Q: What surface does this minibinder cover on its target, a mechanosensitive ion channel family protein from Coxiella burnetii?

Target: MGIGFGLQNIVSDFIWGLILLTERPIKPGDRIIVGNTEGFVKKVRIRSTQITTMERSDVIIPNSDLTREQVVNYMFRDQLWRLRVDVGVSYESDVELVEKLLYTAAGEHPQVIQEGPNAPLVLFKGFGDSSLAFSLLCVIPNVNLKYIVQSDLYFAVERKFRENNITIPFPQRDIHIK

Starting binder: SKLEELKEYLKELKEFLEESYKFEGEVKEAAKKQIKASGNSEKMKKHFKKLLSLMRIMIRYLERVIQQVEAEIKELEQ

A: Its two helices cover a largely hydrophobic helical face and neighbouring strands, bordered by loops and charged residues. All structures and binding outcomes here are computed predictions, not laboratory measurements. Each step is compared with the parent sequence, the best design so far.

Q: What does Lys50→Leu do in the binder?

A: It is expected to help, and is kept. Lysine hydrogen-bonds to the backbone of target Tyr91 and Ser93. Leucine gives up those bonds, keeps Val95 and reaches Leu132, suggesting that this patch suits a nonpolar side chain.

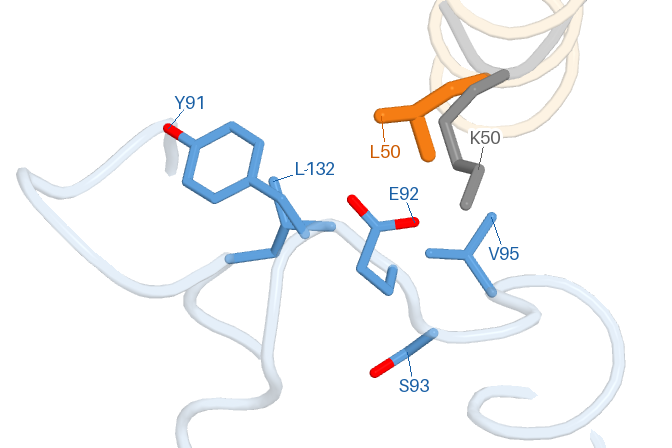
Lys50→Leu near target Tyr91, Val95 and Leu132, with the old side chain gray, the new orange and target residues blue. Dashes in these pictures mark polar contacts in a single prediction; the discussion ignores those that don't recur across predictions.

Q: And Arg56→Lys with Ala71→Phe?

A: The pair scores level with the parent sequence, which stays. Lysine loses arginine's salt bridge to target Glu96, while phenylalanine rests on Gly116 instead of Pro117, with no evident net gain.

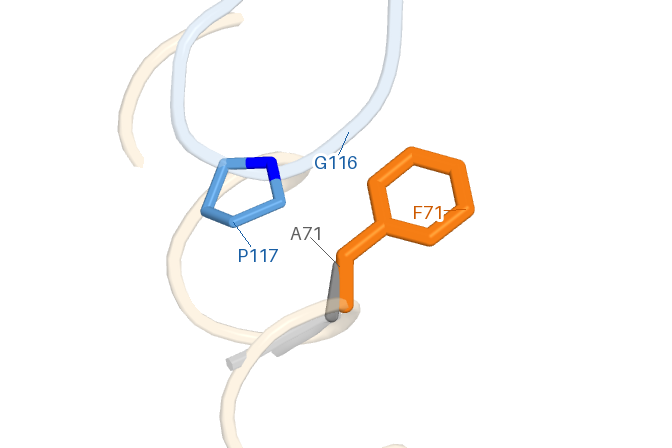
Ala71→Phe beside target Gly116 and Pro117.

Q: What about Ser53→Tyr and Met58→Gln?

A: Predicted binding hardly changes, so neither is kept. Tyrosine loses serine's contact with target Glu96. Glutamine retains target Ile15 and adds Phe14, but leaves Leu18, Leu123 and Phe124. The contacts don't explain why those losses are tolerated.

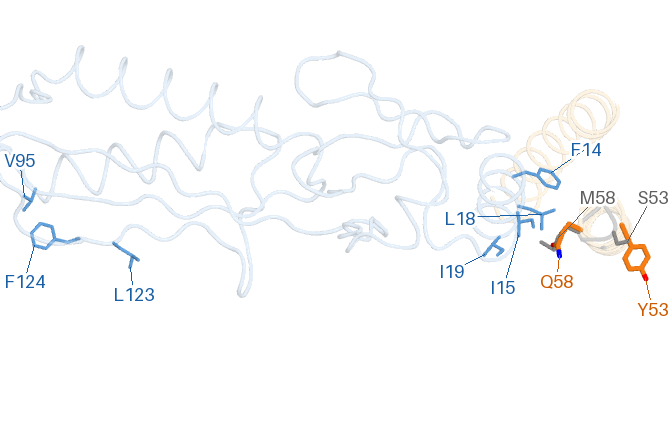
Met58→Gln and Ser53→Tyr with target Phe14, Ile15 and Val95.

Q: How do Ser20→Ile and Met58→Ile fare?

A: They are expected to hurt, and are dropped. Ile20 adds target Ile46, while Ile58 loses Leu18 and Leu123. Since glutamine also lost those, crowding at binder position 20 may matter more.

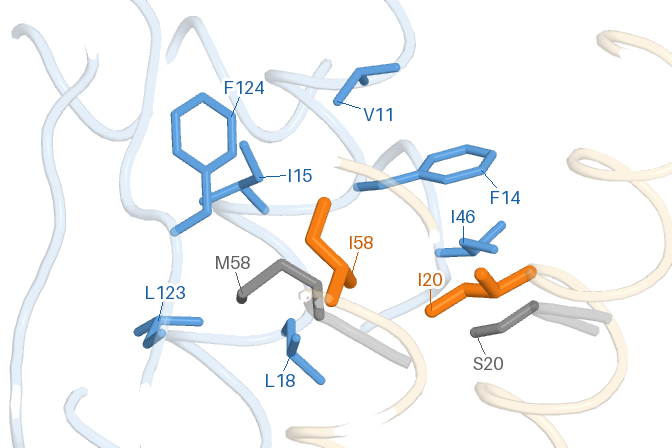
Met58→Ile and Ser20→Ile among target Phe14, Ile15, Ile46 and Phe124.

Q: What follows from Phe48→Thr with Gln68→Asn?

A: This design is predicted to bind more tightly and becomes the parent sequence. Threonine largely withdraws from target Leu7. The shorter asparagine leaves target Leu121 but hydrogen-bonds to the backbone of Pro117 as well as Ala119. It may fit that loop better, though neither substitution is isolated.

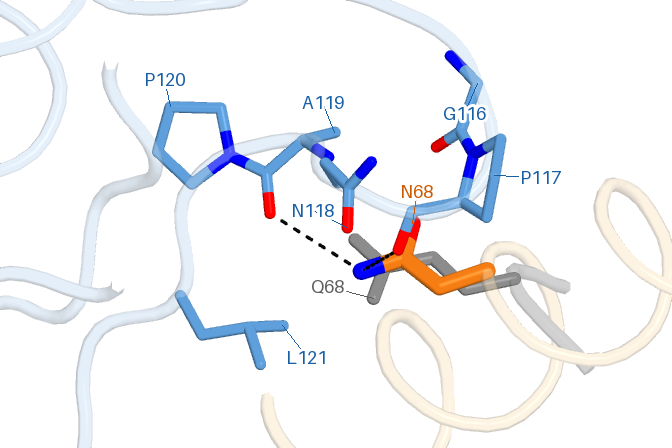
Gln68→Asn beside target Pro117, Ala119 and Leu121.

Q: And Tyr61→Met with Ala71→Thr?

A: That step scores below the parent sequence and is discarded. Methionine preserves packing against target Thr22, Leu121 and Leu123, but lacks the hydroxyl for tyrosine's hydrogen bond to Thr22. Binder Thr71 loses target Gly116 and Pro117. Either loss could matter.

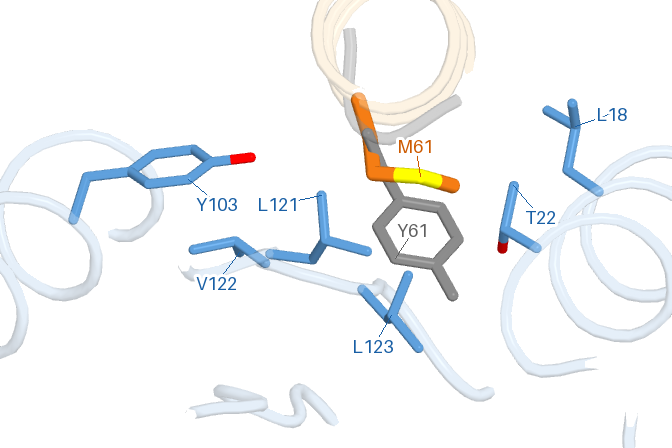
Tyr61→Met against target Thr22, Leu121 and Leu123.

Q: What do Ala30→Phe and Arg64→Trp do?

A: They leave predicted binding about the same and are not adopted. Phenylalanine settles against target Leu7, while tryptophan gives up arginine's hydrogen bond and packing with Tyr103. Gain and loss may cancel.

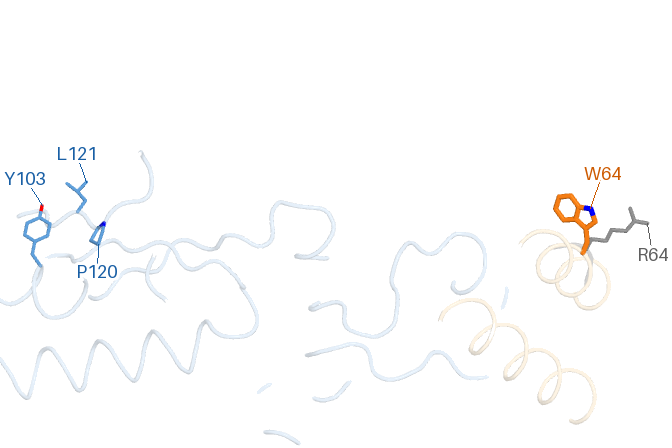
Arg64→Trp near target Tyr103.

Q: How about Tyr9→Trp with Asn68→Gln?

A: It scores much like the parent sequence, which stands. Tryptophan keeps a backbone hydrogen bond to target Leu21 but loses the one to Thr22. Glutamine trades the Pro117 hydrogen bond for contact with target Leu121, which cautions against crediting asparagine alone earlier.

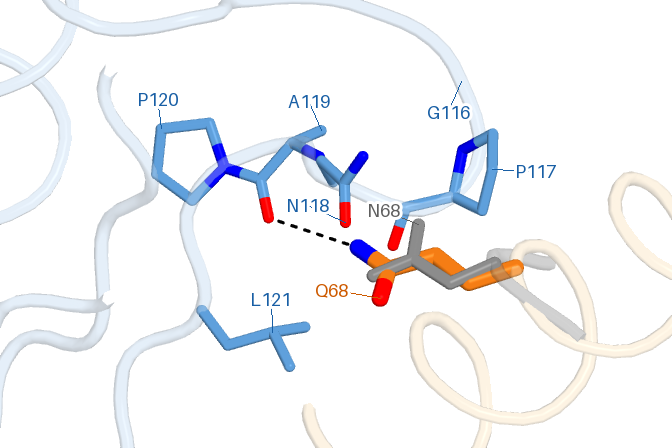
Asn68→Gln beside target Pro117, Ala119 and Leu121.

Q: And Glu19→Phe with Ser53→Tyr?

A: The result is expected to be a much weaker binder and is set aside. Phenylalanine meets target Ile46, tyrosine leaves Glu96, and the binder shifts, pulling its Leu50 off target Val95 and Leu132. Binder Tyr53 was tolerated before, so Phe19 or the combination seems responsible.

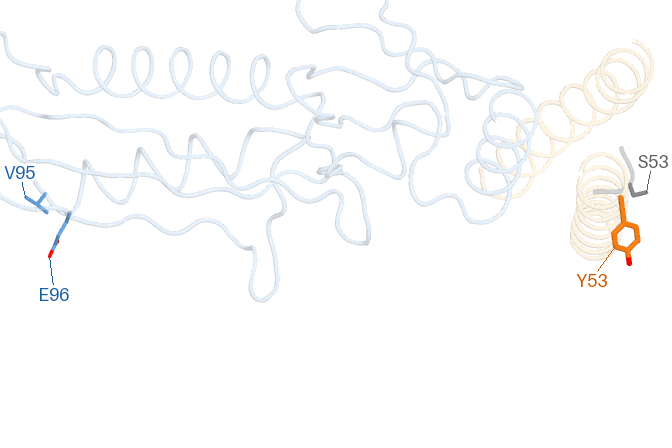
Ser53→Tyr near target Val95 and Glu96.

Q: What happens with Met58→Arg and Glu72→Ala?

A: They score far below the parent sequence and are dropped. Alanine still touches target Pro117. Arginine keeps methionine's partners and adds backbone hydrogen bonds to target Ile15 and Phe124, but burying a charge among hydrophobic residues probably costs more than those bonds repay.

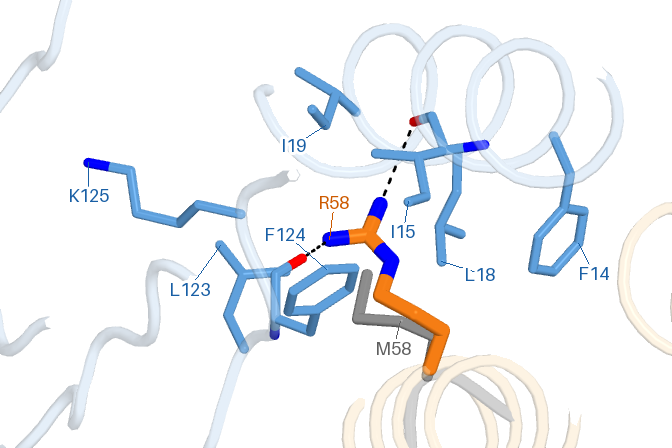
Met58→Arg among target Ile15, Leu18, Leu123 and Phe124.

Q: And Glu12→Arg with Leu50→Ser?

A: This variant is predicted to bind more weakly, so neither stays. Arginine replaces a salt bridge to target Arg24 with a nearby like charge. The small, polar serine loses target Leu132 and only grazes Val95. Both plausibly contribute.

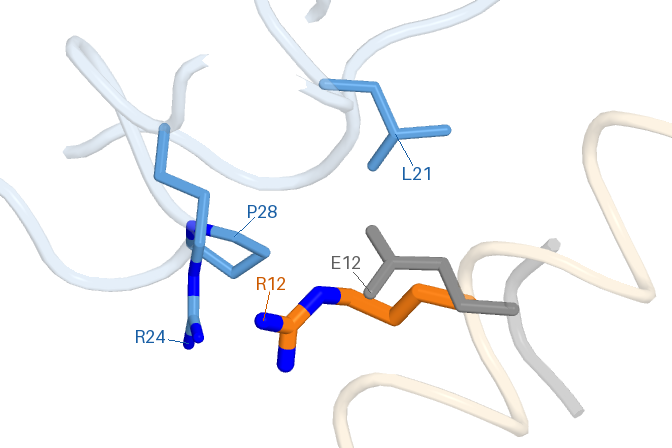
Glu12→Arg near target Leu21, Arg24 and Pro28.

Q: What about Tyr21→Lys and Gln34→Ala?

A: Together they are expected to help, and both carry forward. Binder position 21 has no lasting target contact either way, and alanine keeps target Ile3 while losing Leu7. The contacts offer no clear explanation.

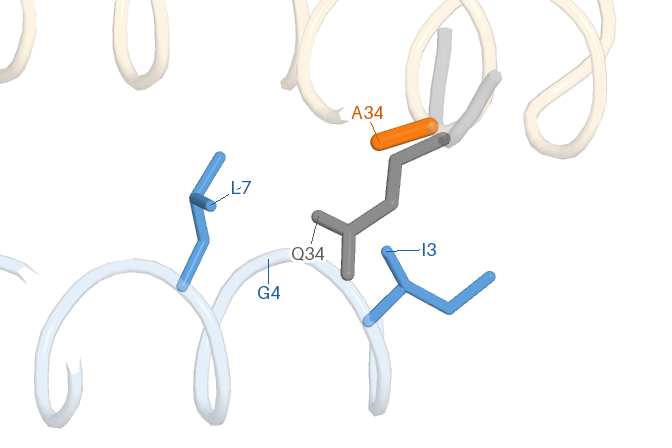
Gln34→Ala beside target Ile3 and Leu7.

Q: How does Glu24→Tyr with Ile57→Val compare?

A: It scores above the parent sequence and replaces it. Neither residue at binder position 24 steadily engages the target. Valine keeps target Glu99 and touches Glu96 instead of Val95. Its smaller size may fit better, but the credit cannot be divided.

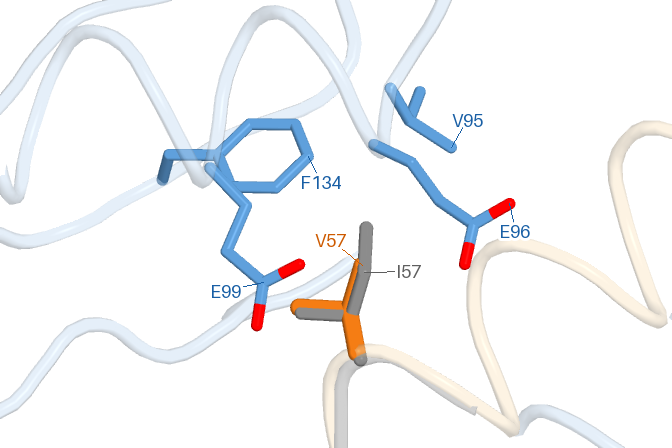
Ile57→Val near target Val95, Glu96 and Glu99.

Q: And Leu51→Ala with Asn68→Leu?

A: These are expected to hurt greatly and are not kept. Leu51 nestles among target Leu7, Gln8, Val11 and Phe127, whereas alanine reaches only Leu7, probably leaving a cavity. Leu68 adds packing but loses the hydrogen bond to target Ala119.

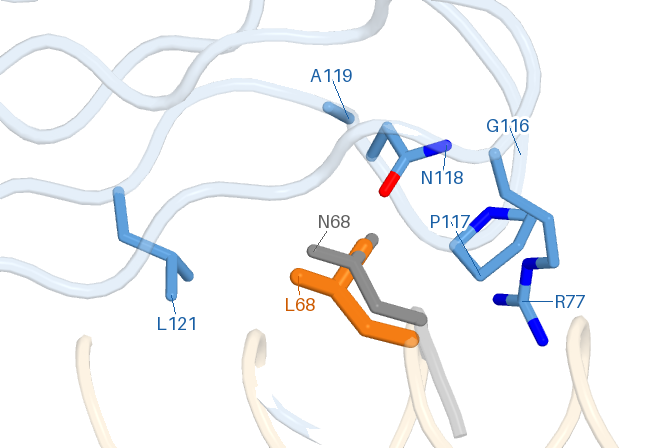
Asn68→Leu beside target Pro117, Ala119 and Leu121.

Q: What do Leu54→Phe and Val65→Asn give?

A: A design predicted to bind far more weakly, so the parent sequence stays. Phenylalanine leaves target Val95, Phe124 and Phe127 for Ile15, and the binder shifts, suggesting that the ring is too bulky. Asparagine also loses valine's contact with target Leu121.

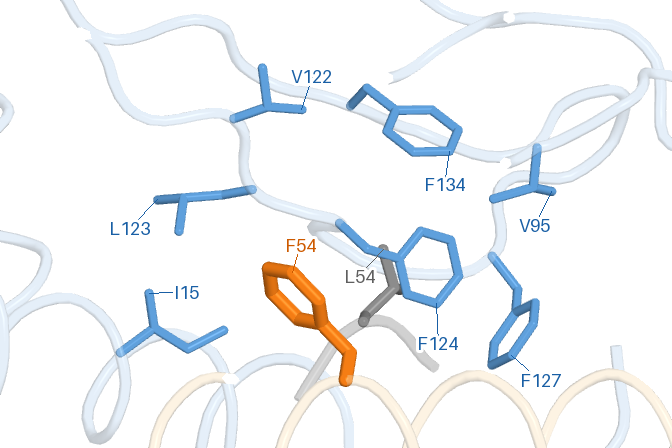
Leu54→Phe among target Ile15, Val95, Phe124 and Phe127.

Q: How about Glu12→Ile with Leu51→Lys?

A: This step scores far below the parent sequence and is discarded. Isoleucine forfeits the salt bridge to target Arg24. Lysine keeps leucine's neighbours, but its charge is probably unwelcome beside target Leu7, Val11 and Phe127.

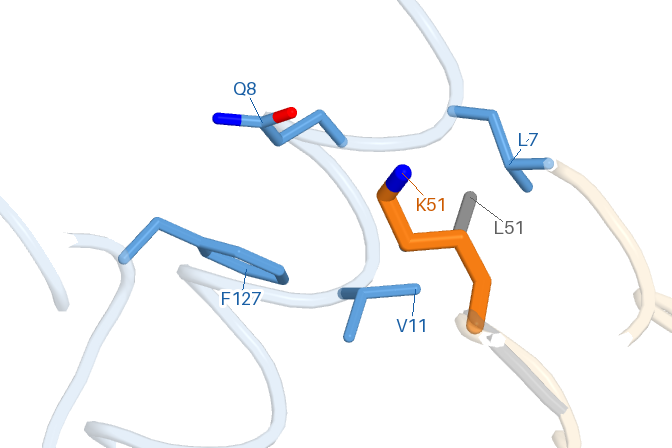
Leu51→Lys among target Leu7, Gln8, Val11 and Phe127.

Q: And Glu15→Gln with Ser20→Leu?

A: A weaker binder is expected, and neither is retained. Glutamine loses a salt bridge to target Lys43. Leucine touches target Phe14 as serine does, but binder Phe23 loses target Ile46 and Arg47, again hinting at crowding around position 20.

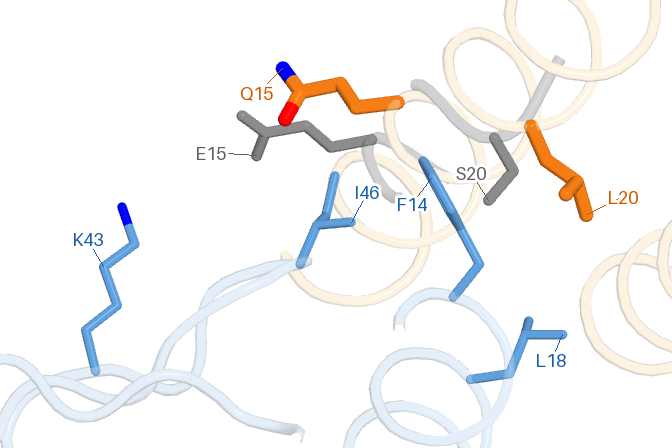
Ser20→Leu and Glu15→Gln near target Phe14, Lys43 and Ile46.

Q: What about Phe16→Ile with Glu19→Gln?

A: The pair is expected to make a stronger binder and is kept. Isoleucine retains target Leu21 but gives up Gly17, Leu18 and Val44 through Ile46. Glutamine, like glutamate, only brushes target Ile46. These reduced contacts don't account for the gain.

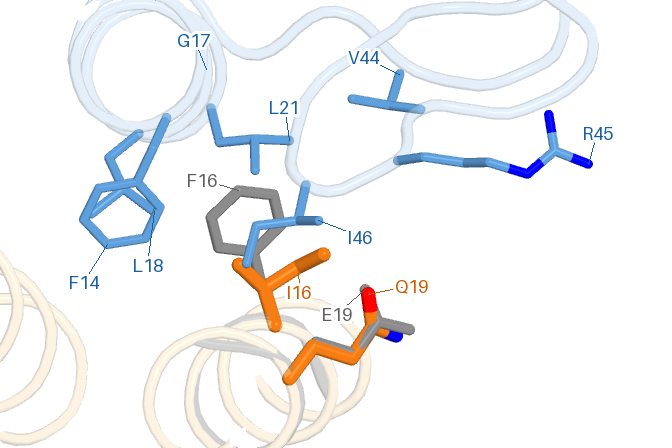
Phe16→Ile and Glu19→Gln near target Leu18, Leu21 and Ile46.

Q: Which design comes out best overall?

A: The one carrying Phe16→Ile, Glu19→Gln, Tyr21→Lys, Glu24→Tyr, Gln34→Ala, Phe48→Thr, Lys50→Leu, Ile57→Val and Gln68→Asn. It scores far above the start, with a confidently predicted interface.

Its sequence: SKLEELKEYLKELKEILEQSKKFYGEVKEAAKKAIKASGNSEKMKKHTKLLLSLMRVMIRYLERVIQNVEAEIKELEQ

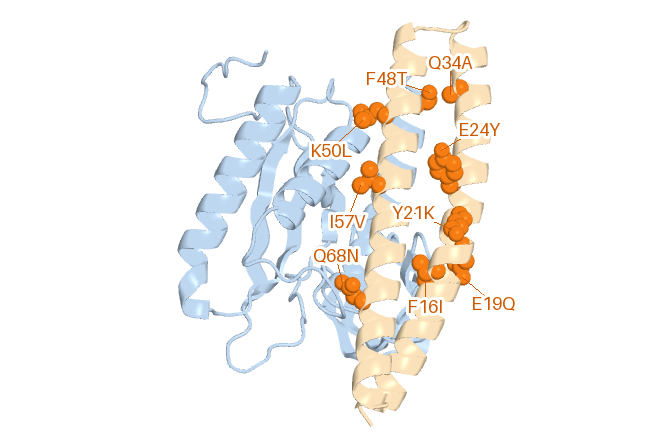
The final complex, with the target pale blue, the binder pale orange and side chains differing from the start as orange spheres.

Q: So what does this target want from a binder?

A: The predictions favor a hydrophobic core on the binder's second helix: Leu50 against target Val95 and Leu132, Leu51 and Leu54 around Phe127, and an uncharged residue such as Met58 beside Ile15. Of the substitutions, only Lys50→Leu is assessed alone, so the other preferences are inferred.

Around that core, they favor polar partners: binder Tyr61 hydrogen-bonding to target Thr22, an amide at position 68 for the backbone of Ala119, and arginines facing Glu96 and Glu99. On the first helix, Ile16 meets target Leu21, while a small Ser20 and aromatic Phe23 cover Phe14.

They argue against positive charge at binder positions 51 and 58, shrinking Leu50 or Leu51, adding bulk at 19, 20 or 54, and removing the glutamates at 12 and 15.